# Minibinder design against a Rothia LURP-one-related family protein

The target is a LURP-one-related family protein from Rothia, possibly a single domain of it.

Target sequence: MMRQLYAAQKIFKITDHYVVTDEGGYTVYQVDENYRVLGKNMNVTNVETGVQFTLERQLGLGTVFNVGFSTGDQLYMRKRFKLAGLNIEAYLNQTPLQIGGSFWEGNFEIVLEGGIVAAIHKPRFKMRDKYQITVYDQRFQDLAIAVLIVVDYLSDQRQKNRPRISFHGS

Starting minibinder: GILTVEIDIDENTTLDSVLDQLAEAYELSESSVIKRQFREIIKSVIAAFKKYGSDLRYIEVTADADGDTITISVKVRTADDENQ

This is the structural model for those sequences.
Amino acid sequence: MMRQLYAAQKIFKITDHYVVTDEGGYTVYQVDENYRVLGKNMNVTNVETGVQFTLERQLGLGTVFNVGFSTGDQLYMRKRFKLAGLNIEAYLNQTPLQIGGSFWEGNFEIVLEGGIVAAIHKPRFKMRDKYQITVYDQRFQDLAIAVLIVVDYLSDQRQKNRPRISFHGS
Amino acid sequence: GILTVEIDIDENTTLDSVLDQLAEAYELSESSVIKRQFREIIKSVIAAFKKYGSDLRYIEVTADADGDTITISVKVRTADDENQ
Repeated sequence: MMRQLYAAQKIFKITDHYVVTDEGGYTVYQVDENYRVLGKNMNVTNVETGVQFTLERQLGLGTVFNVGFSTGDQLYMRKRFKLAGLNIEAYLNQTPLQIGGSFWEGNFEIVLEGGIVAAIHKPRFKMRDKYQITVYDQRFQDLAIAVLIVVDYLSDQRQKNRPRISFHGS
Repeated sequence: GILTVEIDIDENTTLDSVLDQLAEAYELSESSVIKRQFREIIKSVIAAFKKYGSDLRYIEVTADADGDTITISVKVRTADDENQ
């Protein structure tokens, strides 16, 4: 049986407590974040199960996120650029995740071992400022929320003052 | 060759956003020399953000690659510099 969850967009811009809710508006996840000059850490609690996970941007080469779950699971996500455009490399522990769709438009699917575990949709009518999360495999509900938070971060990284890059040859 | 990165920093600029854009340039480069230059530039940018924090207003990092040697030059401006 699939489940519907809802989250506000631009999760990394919220300075107060942030929640993910069910269809009835009841809180399912609480998200607490620390703003830091060097990056963000987010702590998320599933209030139904007590499972917690922490999302951390790894500082250094590449755009890499590590997510540690209180269950012992680890999610790795890395932004990649290829000729075909933006891609996301992702692993749950040692198992590849496929994350496909229109990231900029907030419409994507999460696939594990050939099965769709969740889909994220950004409605164009009503609730235009929210993500709708359809969880097809509830064993991976926490994973789907973690992936959503990372993708929301990656969509929000556009900046007015971009680095200017110049090269003088030889 | 010489690779230069300049960054103007305002209240909307974060280290994460800067690193994401530099990582994009790094990954799209097909030159091993330019990739090495970006690695050093990224290290310098991280160091500057750590050193100056919210006071940082501008950074310019120049990586001059000559053979096996890369020479890094860093220029910064801070909030104190802009208030004088």

All structures and effects on binding here are computed, reflecting how a structure prediction model judges the interface rather than any measurement.

## The first helix and its neighbors

The first mutant changes binder aspartate 16 to arginine and glutamate 27 to lysine, both in the first helix. Asp16 forms a salt bridge with target Arg57 and a hydrogen bond with Tyr153, while Glu27 pairs with target Arg78 and Arg80. The mutant underperforms in silico, so the starting design remains the reference. No reliable pose emerges, plausibly because both mutations set positive charges against target arginines.

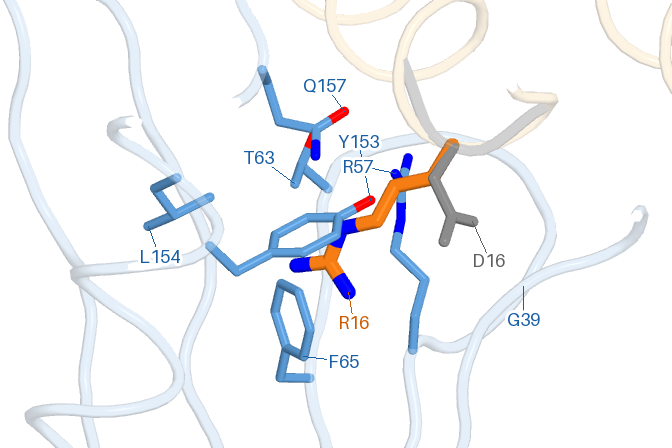
Aspartate 16 to arginine, overlaid on the reference pose near target Arg57 and Tyr153, with the old side chain gray, the new one orange and target residues blue. The close-ups each come from a single predicted structure, whose polar contacts are dashed; the text goes by what most predictions agree on, which may be fewer bonds.

Next come aspartate 10 to glutamine, leucine 22 to lysine and glutamate 27 to aspartate. Loop residue Asp10 hydrogen-bonds to target Asn161, Leu22 rests on target Pro163, and Glu27 holds its two salt bridges. Predicted affinity decreases sharply, and the binder's placement becomes uncertain. Lysine may put a charge where grease is needed, and aspartate may fall short of the arginines, but these effects cannot be separated.

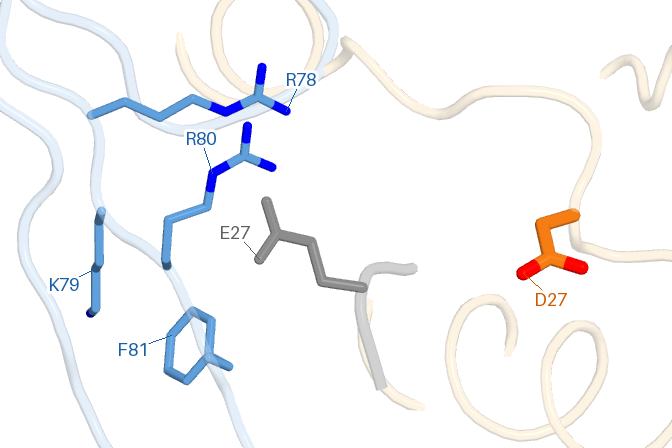
Glutamate 27 to aspartate, overlaid on the reference pose beside target Arg78, Arg80 and Phe81.

Leucine 15 to lysine is paired with phenylalanine 38 to aspartate, in the second helix. The original side chains lie against target Leu38 and Ile165, respectively. This is a poorer predicted binder, with no dependable pose. Both mutations bring charge to hydrophobic contacts, where shedding water is likely to be costly.

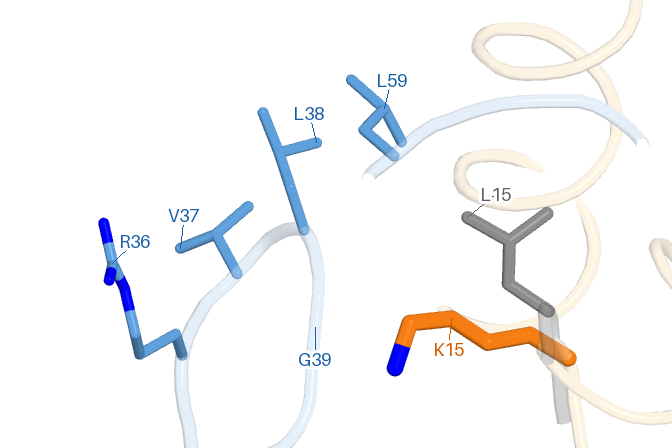
Leucine 15 to lysine, near target Leu38 and Leu59.

Alanine 23 to serine alters a small first-helix residue that sits against target Gly62. Predicted affinity increases substantially, and this mutant becomes the reference. Ser23 keeps the packing and adds a hydrogen bond to the Gly62 backbone. Nearby, binder Asp20 gains a salt bridge to target Arg57 and takes over the Tyr153 hydrogen bond from Asp16. The hydroxyl probably anchors the helix while adding little bulk.

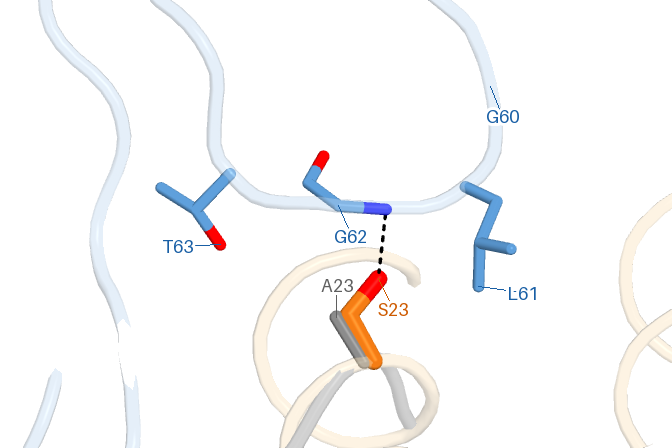
Alanine 23 to serine, beside target Leu61, Gly62 and Thr63.

## The first strand and the helical face

Valine 5 to threonine, in the first strand, comes with leucine 22 to tryptophan. Val5 only grazes target residues 163 to 165, and Leu22 packs against target Pro163. The pair is expected to hurt considerably, and the model cannot settle on a pose. Tryptophan may be too bulky here, or threonine too polar.

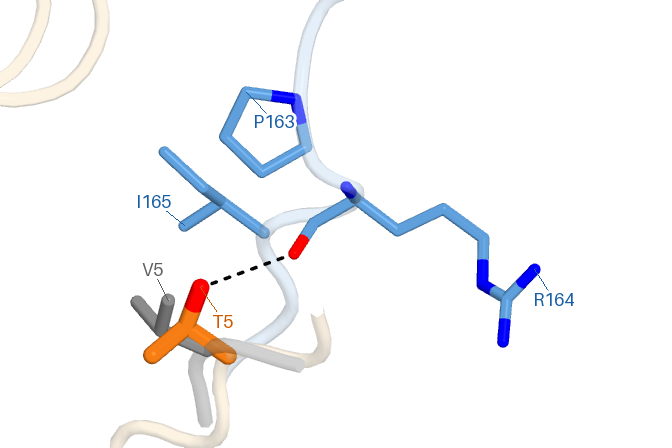
Valine 5 to threonine, alongside target Pro163, Arg164 and Ile165.

At the binder's N-terminus, glycine 1 to phenylalanine replaces a residue that brushes target His168 and Gly169. The mutant scores below the reference. The ring does pack on Gly169, but binder Glu27 loses its hydrogen bond to the target Phe81 backbone, and binder Arg39 leaves target Leu61. Those distant losses may outweigh the local gain.

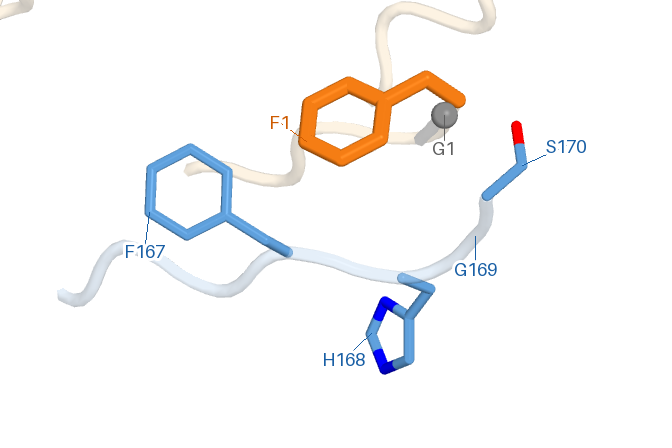
Glycine 1 to phenylalanine, near target residues Phe167 through Ser170.

The following mutant combines leucine 22 to valine with isoleucine 34 to methionine. Leu22 contacts target Pro163, while Ile34, in the second helix, contacts target Phe167. It underperforms badly in silico and has no trustworthy pose. Both replacements are hydrophobic, so shape may matter: valine is shorter and less suited to a helix. Lysine, tryptophan and valine at position 22 all appear in much weaker predicted binders, though never alone.

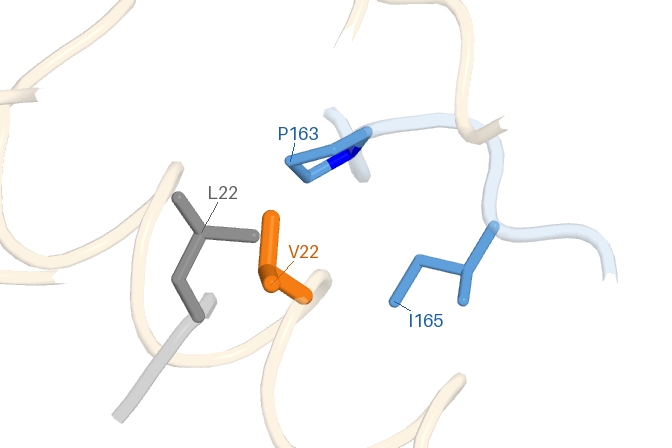
Leucine 22 to valine, overlaid on the reference pose near target Pro163 and Ile165.

Leucine 3 to methionine, aspartate 20 to arginine and isoleucine 46 to leucine are tested together. Leu3 packs on target Phe167 and Ile46 on target Leu59, while Asp20 bonds with target Arg57, Thr63 and Tyr153. The result is a far poorer predicted binder whose position is unresolved. Reversing the charge beside Arg57 is the likeliest cause, although the two conservative mutations may contribute.

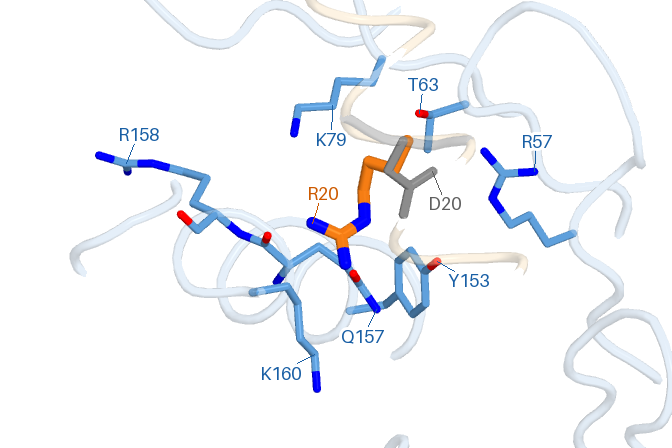
Aspartate 20 to arginine, overlaid on the reference pose among target Arg57, Thr63 and Tyr153.

## Along the first helix and at the N-terminus

Leucine 15 to valine accompanies glutamine 21 to glutamate. Leu15 touches target Leu38 and Leu59, and Gln21 lies against target Arg162 and Pro163. The mutant outperforms the reference in silico, and both mutations carry forward. Glu21 forms a salt bridge with Arg162, Val15 retains the Leu38 contact, and binder Leu19 now packs on target Arg57. The added charge pair is an appealing explanation, but neither mutation is tested by itself.

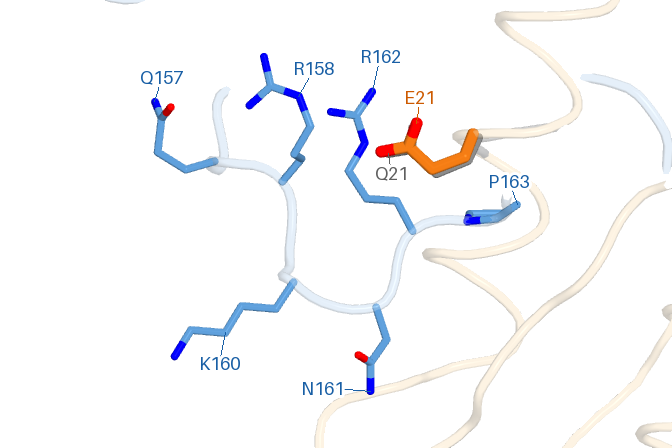
Glutamine 21 to glutamate, near target Arg162 and Pro163.

Another mutant carries aspartate 16 to serine, aspartate 20 to asparagine and leucine 28 to phenylalanine. Both aspartates pair with target Arg57, Asp16 also hydrogen-bonds to the target Lys40 backbone, and Leu28 makes slight contact with target Phe81. Predicted affinity decreases steeply, leaving no credible pose. Neutral polar groups probably cannot replace the two charges around Arg57, though the larger ring may also interfere.

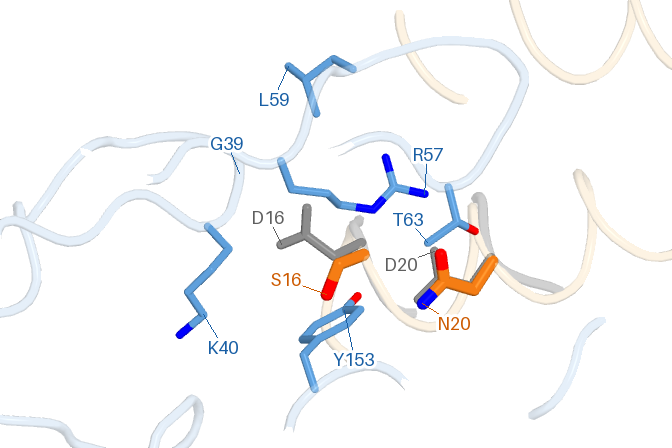
Aspartate 20 to asparagine and aspartate 16 to serine, overlaid on the reference pose near target Lys40, Arg57 and Tyr153.

Glycine 1 to phenylalanine returns on the current reference, where Gly1 lightly touches target residues 167 to 170. It scores about level with the reference and is not kept. Again the ring packs on target Gly169 and binder Glu27 loses its bond to the target Phe81 backbone. The extra packing appears to bring no net benefit.

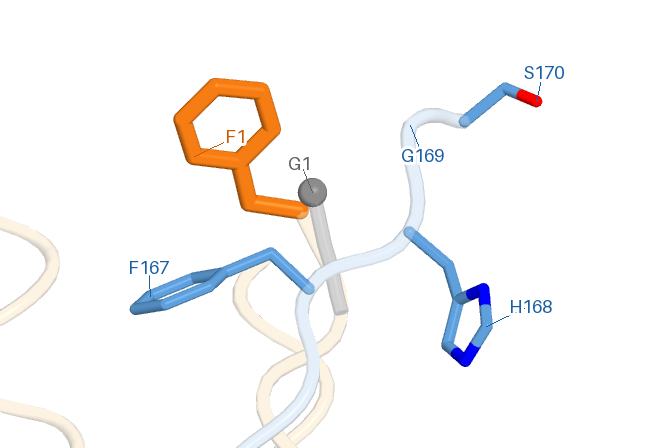
Glycine 1 to phenylalanine, beside target His168, Gly169 and Ser170.

Alanine 25 to glycine removes a first-helix methyl group that only skims target Ile165. The mutation is expected to hurt greatly, and no clear pose is found. So faint a contact hardly explains this. More likely, glycine's flexibility destabilizes the helix that presents Asp20, Glu21 and Ser23 to the target.

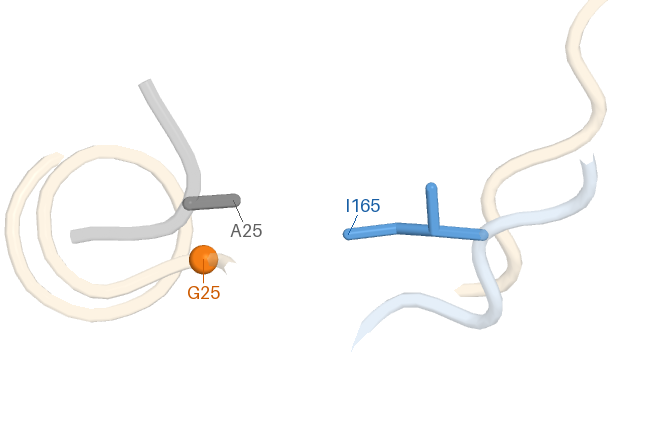
Alanine 25 to glycine, overlaid on the reference pose near target Ile165.

## The strand pairing and both helices

Glycine 1 to phenylalanine is now joined by glutamate 6 to glutamine. Gly1 has only its light contacts near the target's C-terminus, while Glu6 binds target Arg164 through both a backbone hydrogen bond and a salt bridge. This is a better predicted binder and becomes the reference.

The pose shifts as the strand pairing slides by two residues. Binder Ile2, Thr4 and Gln6 now make backbone hydrogen bonds with target Ser170, His168 and Ser166, respectively. The Gln6 side chain hydrogen-bonds to His168, and Phe1 packs on target Gly169 and Ser170. Since Phe1 alone brings no gain, Gln6 seems necessary, perhaps because losing the salt bridge frees the strand to move. Whether it would suffice without Phe1 is untested.

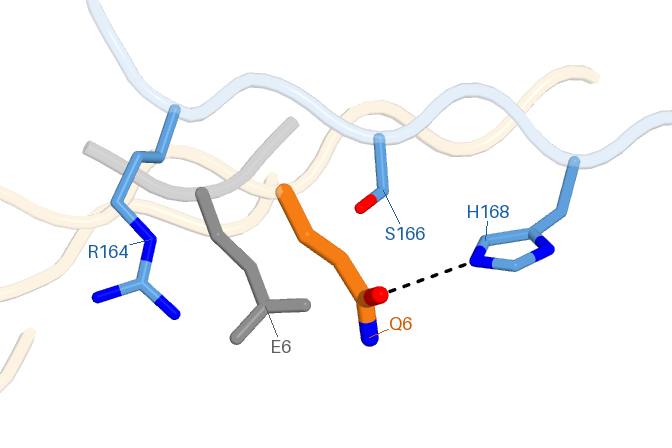
Glutamate 6 to glutamine, with target Arg164, Ser166 and His168.

In the second helix, glutamine 37 to arginine, phenylalanine 38 to leucine and alanine 48 to valine are combined. Only Phe38 steadily touches the target, now at Phe167. The mutant scores above the reference, and all three mutations are retained. Binder Leu38 only just reaches Phe167, and Arg37 and Val48 make no lasting contact, so the contacts do not explain the gain.

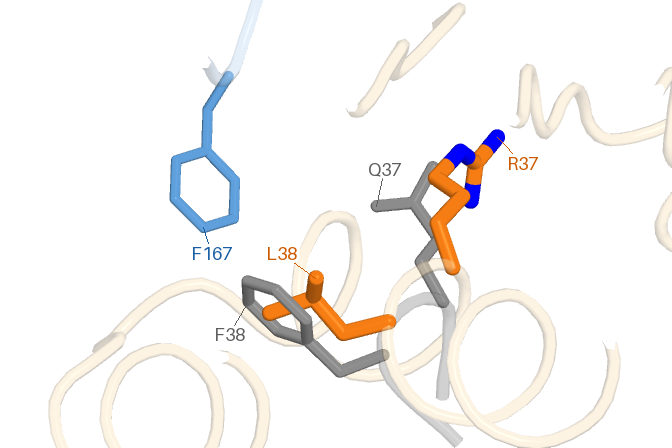
Phenylalanine 38 to leucine and glutamine 37 to arginine, shown with target Phe167.

Leucine 3 to tyrosine is tested with valine 15 to tyrosine. Leu3 now only brushes target His168 and Gly169, while Val15 packs on target Leu38 and Leu59. Predicted affinity decreases markedly. Tyr3 packs on target residues 167 to 169 and Tyr15 keeps both leucine contacts, but binder Leu19, Asp20 and Ile42 lose their packing on target Leu59, Gln157 and Leu61, respectively. One or both rings may wedge the helices away from the surface.

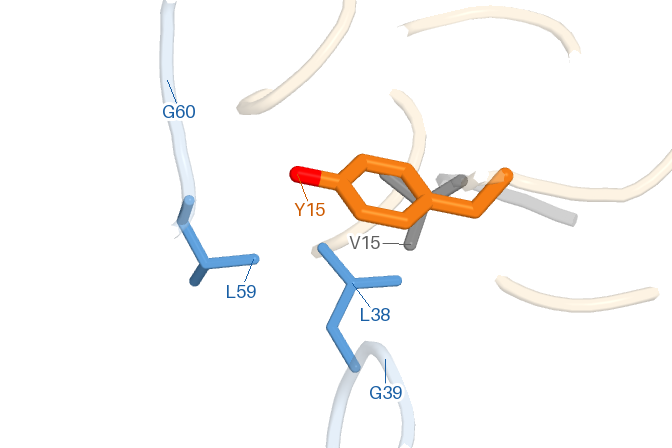
Valine 15 to tyrosine, near target Leu38 and Leu59.

Aspartate 8 to glutamate comes with valine 18 to arginine. In the shifted strand, Asp8 holds target Arg164 by a backbone hydrogen bond and a salt bridge. Val18, in the first helix, lightly contacts target Pro163 and Ile165. The mutant scores far below the reference and yields no convincing pose. A long cation probably suits this nonpolar spot poorly, though the longer acid could also disturb the Arg164 pairing.

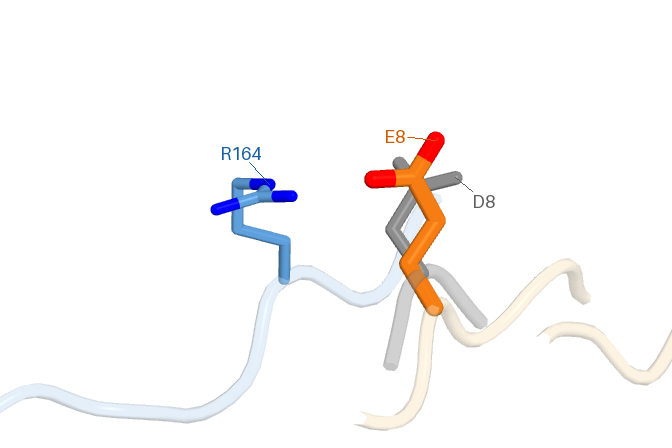
Aspartate 8 to glutamate, overlaid on the reference pose beside target Arg164.

## What the target favors

The best design is the mutant that adds Arg37, Leu38 and Val48 to the earlier Ser23, Val15, Glu21, Phe1 and Gln6. It scores far above the starting design, and its interface is predicted with confidence.

Final minibinder: FILTVQIDIDENTTVDSVLDELSEAYELSESSVIKRRLREIIKSVIAVFKKYGSDLRYIEVTADADGDTITISVKVRTADDENQ

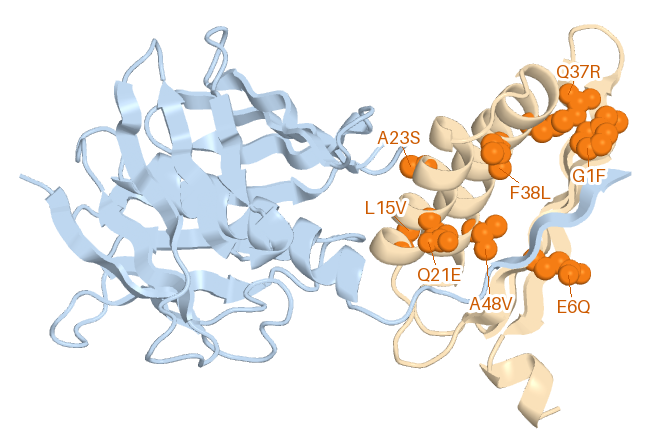
The final complex, with the target pale blue, the binder pale orange and side chains that differ from the start as orange spheres.

The predictions favor an acidic binder face matched to the target's arginines. Binder Asp16 and Asp20 meet Arg57, Glu21 and Glu24 meet Arg162, Glu27 meets Arg78, and Asp8 and Asp10 meet Arg164. Position 23 favors serine over alanine, with a small hydroxyl reaching the target Gly62 backbone. The first strand pairs with target residues 164 to 170, in the register seen with neutral Gln6 and Phe1 together.

Hydrophobic packing completes the modelled interface. Binder Val15, Leu19, Tyr26, Ile42, Ile46, Phe49 and Lys50 cover the patch formed by target Leu38, Leu59 and Leu61, while binder Val5, Ile7, Leu22 and Ala25 meet target Ile165 and Phe167.

The predictions argue against glycine at binder position 25. Less firmly, because these mutations come in groups, they also argue against removing or reversing the charges at 16 and 20, altering Glu27 or Leu22, placing charges at 15, 18 or 38, and putting tyrosines at 3 and 15.